Target, the outer membrane lipoprotein-sorting protein from Ferruginibacter: MFKKLLFAAFAFSTITASAQTVDEIVAKNIEAMGGAAKIATLTSTKMTGSMSMQGQEIPMTFTTLHQKGSRMDIEIMGTSNYQIITPEKGYMFFPIQQMTEPKEMEAEQVAAEQGRLNVQGVFYNYKENGTTIEFIANEKVDGVQAYKLKVTRKSGKSSFSFIDAKTGFVLKTISKAKGMSGDEEDMETTLSDYKQNKDGYWFPYTITSARGPIVFETIETNIKVDENIFKN

Starting design, a 79-residue minibinder: SRMLLKVKISFEMVKKGIFKGPGFVGSWEMVLKYLKAKGNEEKYKKYKKEEEEFKKLSKEEQMKVLEEILKELEEEEKK

The predicted pose of the binder on its target:
């Protein structure tokens, strides 16, 4: 009887300590991003920036209405192209490639992009959103001490997030993407140049992958978004 | 030329996974349009004839074929 009591207490303590560690790391990120009350008020974003290709600046705009839709606009030398994601479907229209009408995206492509619909981030309110978060390790990212977390969304899609142990900002993510051969490959993304926009919301103003950096000039928040921009 | 530069940028967008739609087949169509606009009847007819075979290639093979074609077209413009 005494041994069984001690064993049960030990097992309970281990489970409780693991859950607190994840919740503490998530709380650190939420505070770094302005706190739960501030994040809860975020309903829409319009992120305007560019990347450089072949010596040309390529304007890009991402317009998102929380859990309703996300639209990416890319202007290539005067030709406007777009991609739309909604909870149910995705559409693309690339006139620069001689498309004459919008085309529906494949379901797998849409599922891979669903995270774009959440303007509040994967950590805010994660339990209620059906997200599971596991602590994996303490690990350095370019010499910076970070917490490595495995993030599994409601869909079953998972990724890794690396949270700066000092600041609480996400430094890097790793997700799966199809490579040119058709095999799944790790896609690493770094996030940097964290600052507040005019409304006091925190964002990384540089997002860098193997595709190169996208640098944002402006990030507008809680703007009125006409939902018709997500139709087609 | 400005038209060839558009083809190269669009091709890079496909390579980087930003453009999901027509993919490298879309890049091929842009090459055909470029050749027609430049009056290069010989290469236009050649690549038009080869289009169906190109579509059957893997994405990696399609990318390599287009890389060679775009390199040649860029060199020809420097003449």
């Amino acid at each position: 009887m005494f041994k069984k009591l001690l064993f049960a207490a030990f097992a309970f303590s281990t489970i409780t300590a693991s859950a607190q560690t994840v919740d503490e790391i998530v709380a650190k990120n939420i505070e770094a991003m302005g706190g739960a009350a501030k994040i809860a008020t975020l309903t829409s974003t319009k992120m305007t920036g560019s990347m450089s290709m072949q010596g040309q600046e390529i304007p890009m705009t991402f317009t998102t209405l929380h859990q309703k839709g996300s639209r990416m606009d890319i202007e290539i030398m005067g030709t406007s192209n777009y991609q739309i994601i909604t909870p149910e479907k995705g559409y693309m229209f690339f006139p620069i490639q001689q498309m004459t009408e919008p085309k529906e995206m494949e379901a797998e492509q849409v599922a891979a992009e669903q995270g774009r619909l959440n303007v509040q981030g994967v950590f805010y309110n994660y339990k209620e959103n059906g997200t599971t978060i596991e602590f994996i390790a303490n690990e350095k990212v370019d010499g910076v001490q970070a917490y490595k977390l495995k993030v599994t969304r409601k869909s079953g899609k998972s990724s890794f997030s690396f949270i700066d142990a000092k600041t609480g900002f996400v430094l890097k993510t790793i997700s799966k993407a199809k490579g040119m051969s058709g095999d799944e490959e790790d896609m690493e993304t770094t996030l940097s140049d964290y600052k507040q926009n005019k409304d006091g919301y925190w964002f990384p103003y540089t997002i860098t992958s193997a595709r190169g950096p996208i640098v944002f000039e402006t990030i507008e928040t809680n703007i009125k978004v006409d939902e018709n921009i997500f139709k087609n | 030329s400005r038209m060839l530069l558009k083809v190269k940028i669009s091709f890079e967008m496909v390579k980087k996974g930003i453009f999901k739609g027509p993919g490298f087949v879309g890049s091929w169509e842009m090459v055909l349009k470029y050749l027609k606009a430049k009056g290069n009847e010989e290469k236009y007819k050649k690549y038009k004839k080869e289009e169906e075979e190109f579509k059957k290639l893997s994405k990696e093979e399609q990318m390599k074929v287009l890389e060679e074609i775009l390199k040649e077209l860029e060199e020809e413009e420097k003449k």

The site lies mainly on the target's strands and loops. Target Met51, Met53, Ile58, Ile74, Ile76 and Met77 form a hydrophobic surface, with Gln54 and Arg211 nearby. A target loop presents Phe94, Ile96, Gln97 and Gln98, and another presents Met180. The binder meets these with helix 1, the following loop, and helices 2 and 4.

All structures and binding changes here are computational predictions, not experimental observations. Each variant is compared with the parent, the best design up to that point.

## Variant 1: Lys6Arg and Lys20Ser

Predicted affinity is essentially unchanged, and the parent stays. In helix 1, Arg6 keeps the lysine's contacts with target Met77 and Ile96 and adds hydrogen bonds to target Thr79 and the Met77 backbone. In the binder's loop, Ser20 removes a positive charge near target Arg211 but loses most of the contact with target Gln109. These effects may offset each other.

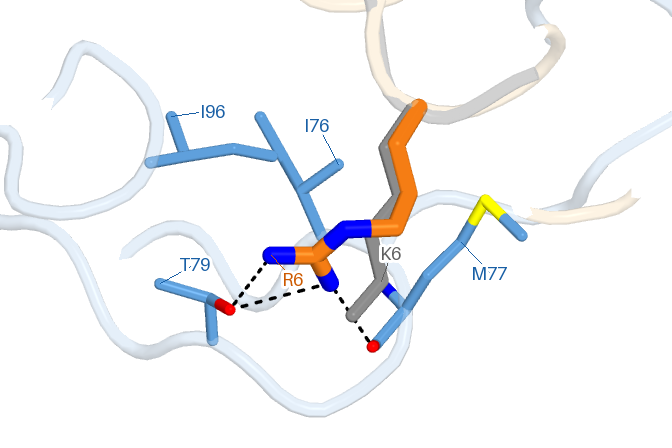
Lys6Arg beside target Ile76, Met77, Thr79 and Ile96, with the old side chain gray, the new one orange and target residues blue. The close-ups each come from a single predicted structure, whose polar contacts are dashed; the discussion ignores those that don't recur across predictions.

## Variant 2: Arg2Glu and Lys8Ala

This pair is expected to reduce affinity sharply. In the parent's helix 1, Arg2 rests against target Met77 and Lys8 hydrogen-bonds to target Gln54. The variant cannot be placed reliably on the target, so its contacts are unknown. Both substitutions remove a positive charge, but neither can be singled out.

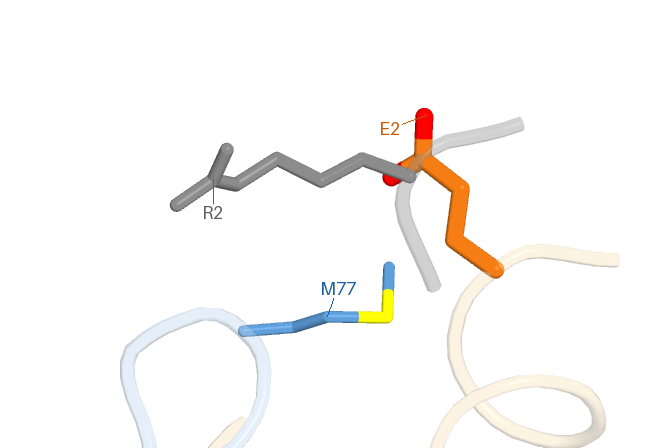
Arg2Glu beside target Met77.

## Variant 3: Ile9Gln and Met13Leu

Predicted affinity decreases greatly. Binder Ile9 sits among target Met53, Gln54, Gln56, Ile58, Ile76 and Met77, whereas Gln9 only skims this surface. One turn along, Leu13 retains target Met53 and Ile76 but lacks methionine's contact with Ile58. A polar amide and a shorter side chain probably fit this hydrophobic patch less well.

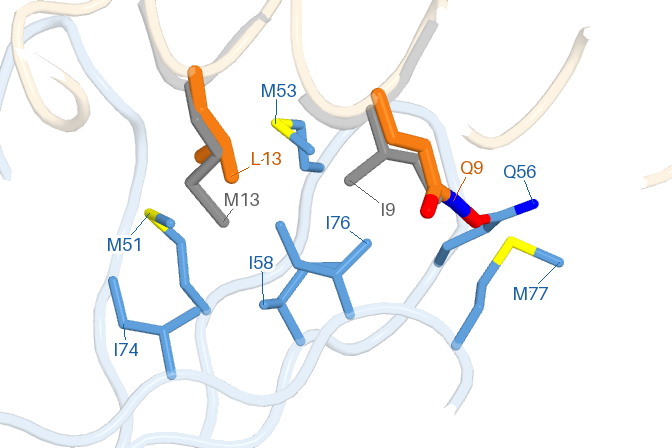
Ile9Gln and Met13Leu among target Met51, Met53, Gln56, Ile58, Ile74, Ile76 and Met77.

## Variant 4: Ile9Ala and Lys33Arg

A large drop in affinity is predicted. Ala9 makes only faint contact with target Met53 and Ile76, and binder Leu5 loses target Gln54. In helix 2, Arg33 touches target Gln98 without the lysine's hydrogen bond. Together with variant 3, this suggests that position 9 needs both bulk and hydrophobicity, although it never changes alone.

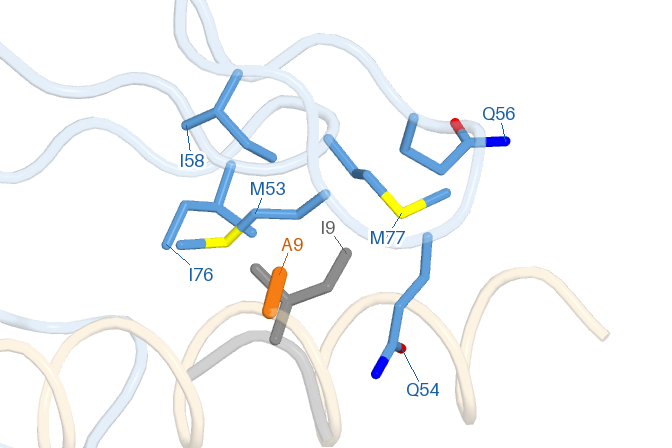
Ile9Ala facing target Met53, Gln54, Gln56, Ile58, Ile76 and Met77.

## Variant 5: Glu12Arg and Lys33Ala

The pair is expected to leave affinity about the same, so it is not kept. In helix 1, Arg12 lies more closely against target Met53 and Gln54 than glutamate does, but brings like charge near target Arg211. Ala33 touches target Gln98 without hydrogen bonding, and binder Lys8 loses its bond to target Gln54. Neither bond appears essential, which points to Ile9Ala as the likelier cause in variant 4.

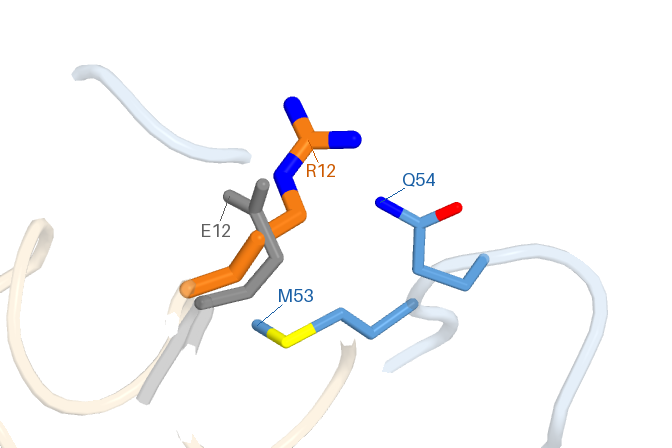
Glu12Arg beside target Met53 and Gln54.

## Variant 6: Met13Thr and Ile18Arg

Predicted affinity falls steeply, and no dependable bound arrangement emerges. In the parent, Met13 covers target Met53, Ile58 and Ile76, while loop residue Ile18 meets target Met51 and Arg211. Threonine may be too short and polar for the first patch, and arginine may be repelled by target Arg211.

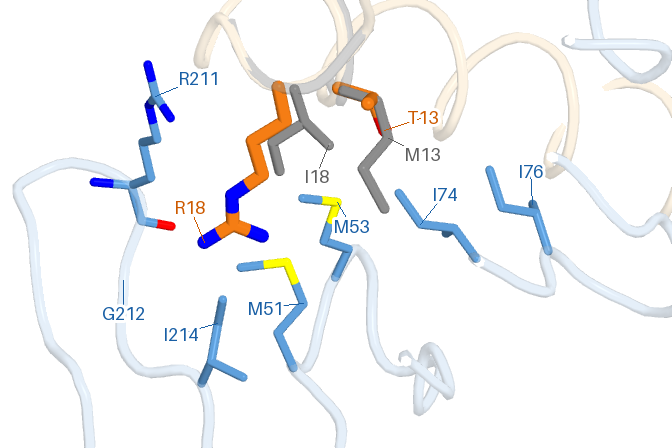
Ile18Arg and Met13Thr, overlaid on the parent's pose, with target Met51, Met53, Ile74, Ile76, Arg211, Gly212 and Ile214.

## Variant 7: Arg2Ser and Met30Arg

No appreciable change in affinity is predicted, and the parent remains. Ser2 largely gives up target Met77. In helix 2, Met30 lies against target Ile96 and Gln97; Arg30 keeps Ile96 and hydrogen-bonds to target Gln98 and the Pro95 and Ile96 backbone. Binder Lys6 and Ser10 also gain hydrogen bonds, perhaps balancing the loss of helix 1 contacts with target Ile58.

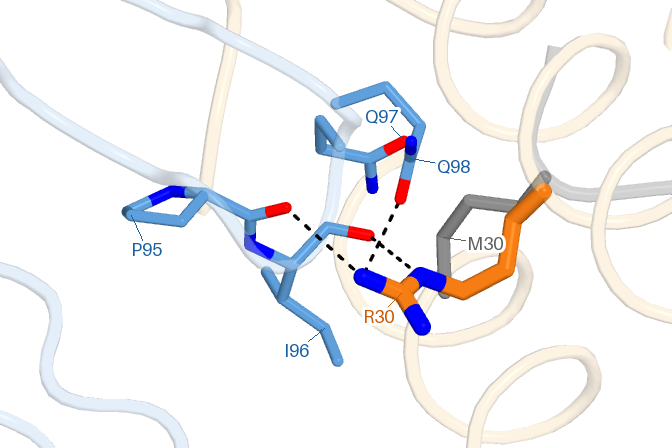
Met30Arg beside target Pro95, Ile96, Gln97 and Gln98.

## Variant 8: Ile18Thr and Glu60Trp

These substitutions are expected to reduce affinity. Thr18 loses isoleucine's contact with target Met51 and only brushes target Ile74 and Arg211. In helix 4, Trp60 meets target Met180, as glutamate already does. Binder Ser10 also loses its hydrogen bond to target Gln97. As in variant 6, a polar residue at position 18 seems poorly matched to its greasy surroundings.

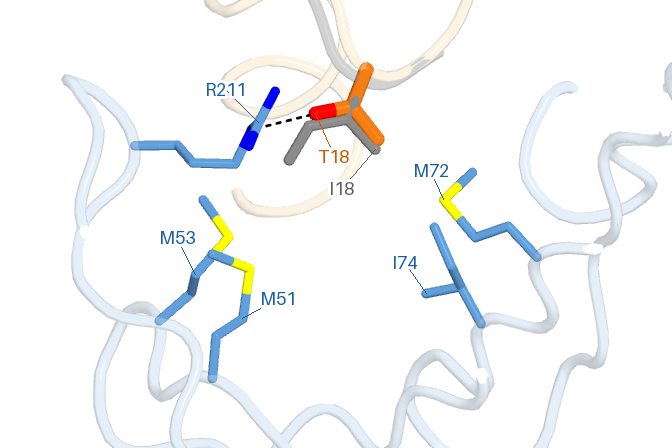
Ile18Thr near target Met51, Met53, Met72, Ile74 and Arg211.

## Variant 9: Lys8Glu and Phe19Leu

Predicted affinity decreases markedly, and the binder's placement becomes too uncertain to read contacts. The parent's Phe19 nestles among target Ile76, Asn81, Phe94, Ile96 and Gln97, a space that leucine may underfill. However, Lys8Glu reverses the charge beside target Gln54, and variant 2 also replaces this lysine, so either substitution could be responsible.

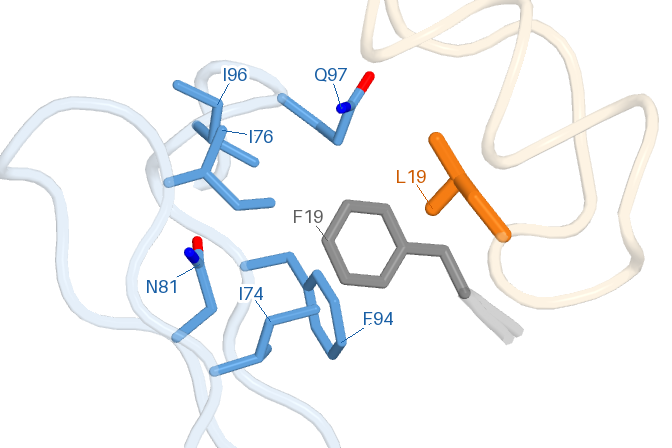
Phe19Leu among target Ile74, Ile76, Asn81, Phe94, Ile96 and Gln97.

## Variant 10: Lys16Phe and Gly21Leu

The pair is expected to enhance affinity, and this variant becomes the parent. At the end of helix 1, Lys16 contacts target Met53 and Arg211, with a backbone hydrogen bond to the latter; Phe16 instead lies against target Ala210 and Arg211. Loop residue Gly21 hardly reaches the target, whereas Leu21 meets target Met92 and Lys103. Binder Glu12 gains a hydrogen bond to target Gln54, and binder Lys20 no longer sits near target Arg211. Added nonpolar contact and less charge repulsion could both contribute.

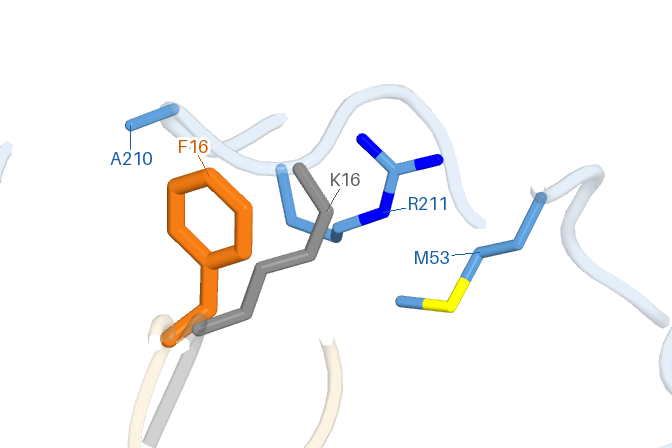
Lys16Phe beside target Met53, Ala210 and Arg211.

## Variant 11: Val7Ile and Ser27Thr

Predicted affinity increases, and both substitutions are carried forward. Neither valine nor isoleucine at position 7 contacts the target consistently, and Thr27 in helix 2 keeps serine's hydrogen bond to target Gln97. The contacts do not explain the gain; the extra methyl groups might improve the binder's internal packing.

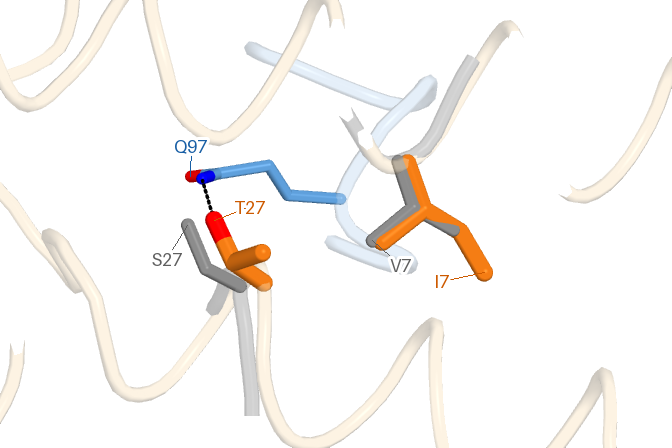
Ser27Thr and Val7Ile, shown with target Gln97.

## Variant 12: Lys59Ile and Lys79Gln

An increase in affinity is predicted, making this the new parent. In helix 4, Ile59 takes over lysine's contact with target Met180, plausibly a better match for that nonpolar side chain. The binder's last residue, 79, has no lasting target contact before or after. Elsewhere, binder Ser10, Met13 and Ile18 gain target Ile96, Ile74 and Met72, respectively, while binder Lys20, Pro22 and Gly23 shed contacts. The credit cannot be assigned to one substitution.

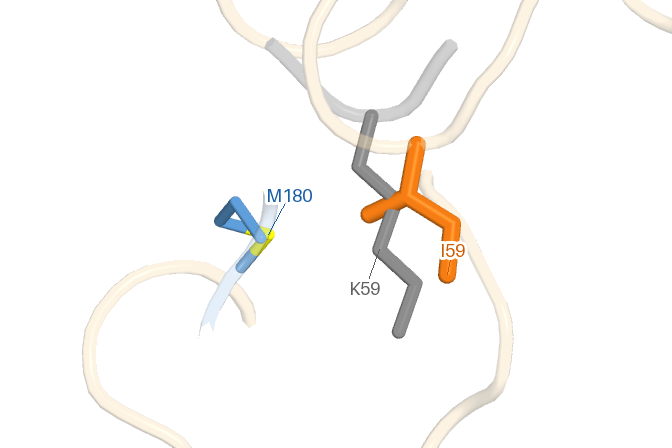
Lys59Ile beside target Met180.

## Variant 13: Lys6Trp and Lys33Gln

Predicted affinity decreases, so the parent stays. Trp6 keeps target Met77 and adds Ile76, but binder Arg2 loses its contact with that methionine. Gln33 preserves the hydrogen bond to target Gln98 with less packing. Since arginine at 6 and alanine at 33 appear tolerated in earlier parents, the bulky indole is a possible cause, though the contacts do not settle it.

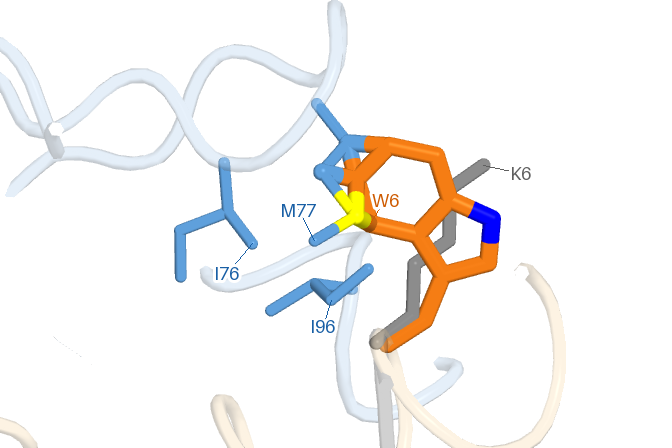
Lys6Trp beside target Ile76, Met77 and Ile96.

## Variant 14: Ser10Ile and Met30Ile

This pair is expected to reduce affinity substantially. The parent's Ser10, in helix 1, hydrogen-bonds to target Gln97 through both side chain and backbone; Ile10 touches target Ile96 and Gln97 but forms neither bond. Ile30 retains target Gln98 and loses Ile96. Binder Met13 and Ile18 also lose target Ile74 and Met72, suggesting that the disturbance spreads to the hydrophobic patch.

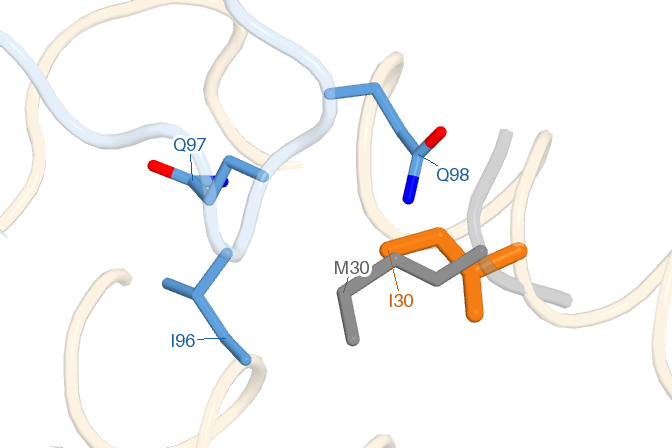
Met30Ile beside target Ile96, Gln97 and Gln98.

## Variant 15: Thr27Leu and Met30Phe

Affinity is predicted to decrease, and the parent is retained. Leu27 touches target Gln97 but lacks threonine's hydrogen bonds. Phe30 keeps target Gln98 and loses Ile96, and binder Met13 loses target Ile74. As in variant 14, lost bonds to target Gln97 coincide with a less flexible residue at position 30, so the two effects cannot be separated.

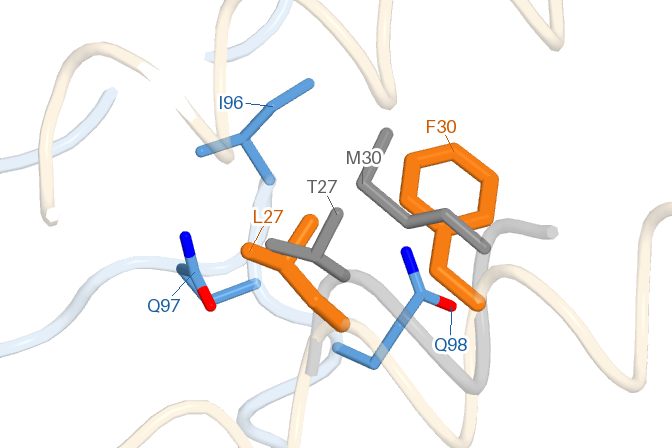
Met30Phe and Thr27Leu beside target Ile96, Gln97 and Gln98.

## Final design

The best design is variant 12, carrying Val7Ile, Lys16Phe, Gly21Leu, Ser27Thr, Lys59Ile and Lys79Gln. Its predicted affinity is far higher than that of the starting design, and its interface is modelled with confidence.

Final sequence: SRMLLKIKISFEMVKFGIFKLPGFVGTWEMVLKYLKAKGNEEKYKKYKKEEEEFKKLSIEEQMKVLEEILKELEEEEKQ

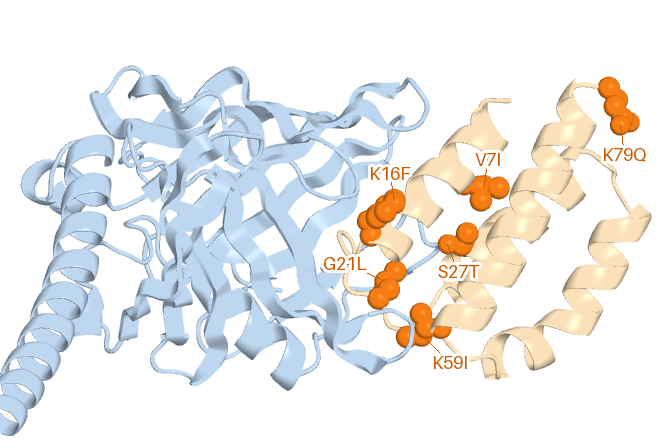
The final complex, with the target pale blue, the binder pale orange and side chains that differ from the start as orange spheres.

## What this target wants

The predictions favor a hydrophobic center: binder Ile9, Met13 and Ile18 over the target's methionines and isoleucines, and Phe19 beside target Phe94. Around it, they favor Phe16 against target Arg211, Leu21 against target Met92 and Ile59 against target Met180, though each arrives as part of a pair.

At the target's Ile96–Gln98 loop, they favor small hydroxyl side chains at binder positions 10 and 27 to hydrogen-bond with Gln97, and a long, flexible methionine or arginine at 30 to reach Ile96. Binder Lys8 is worth keeping, while positions 12 and 33 appear more tolerant.

The predictions argue against smaller or polar residues in the hydrophobic center, nonpolar replacements at 10 and 27, branched or aromatic residues at 30, and possibly tryptophan at 6.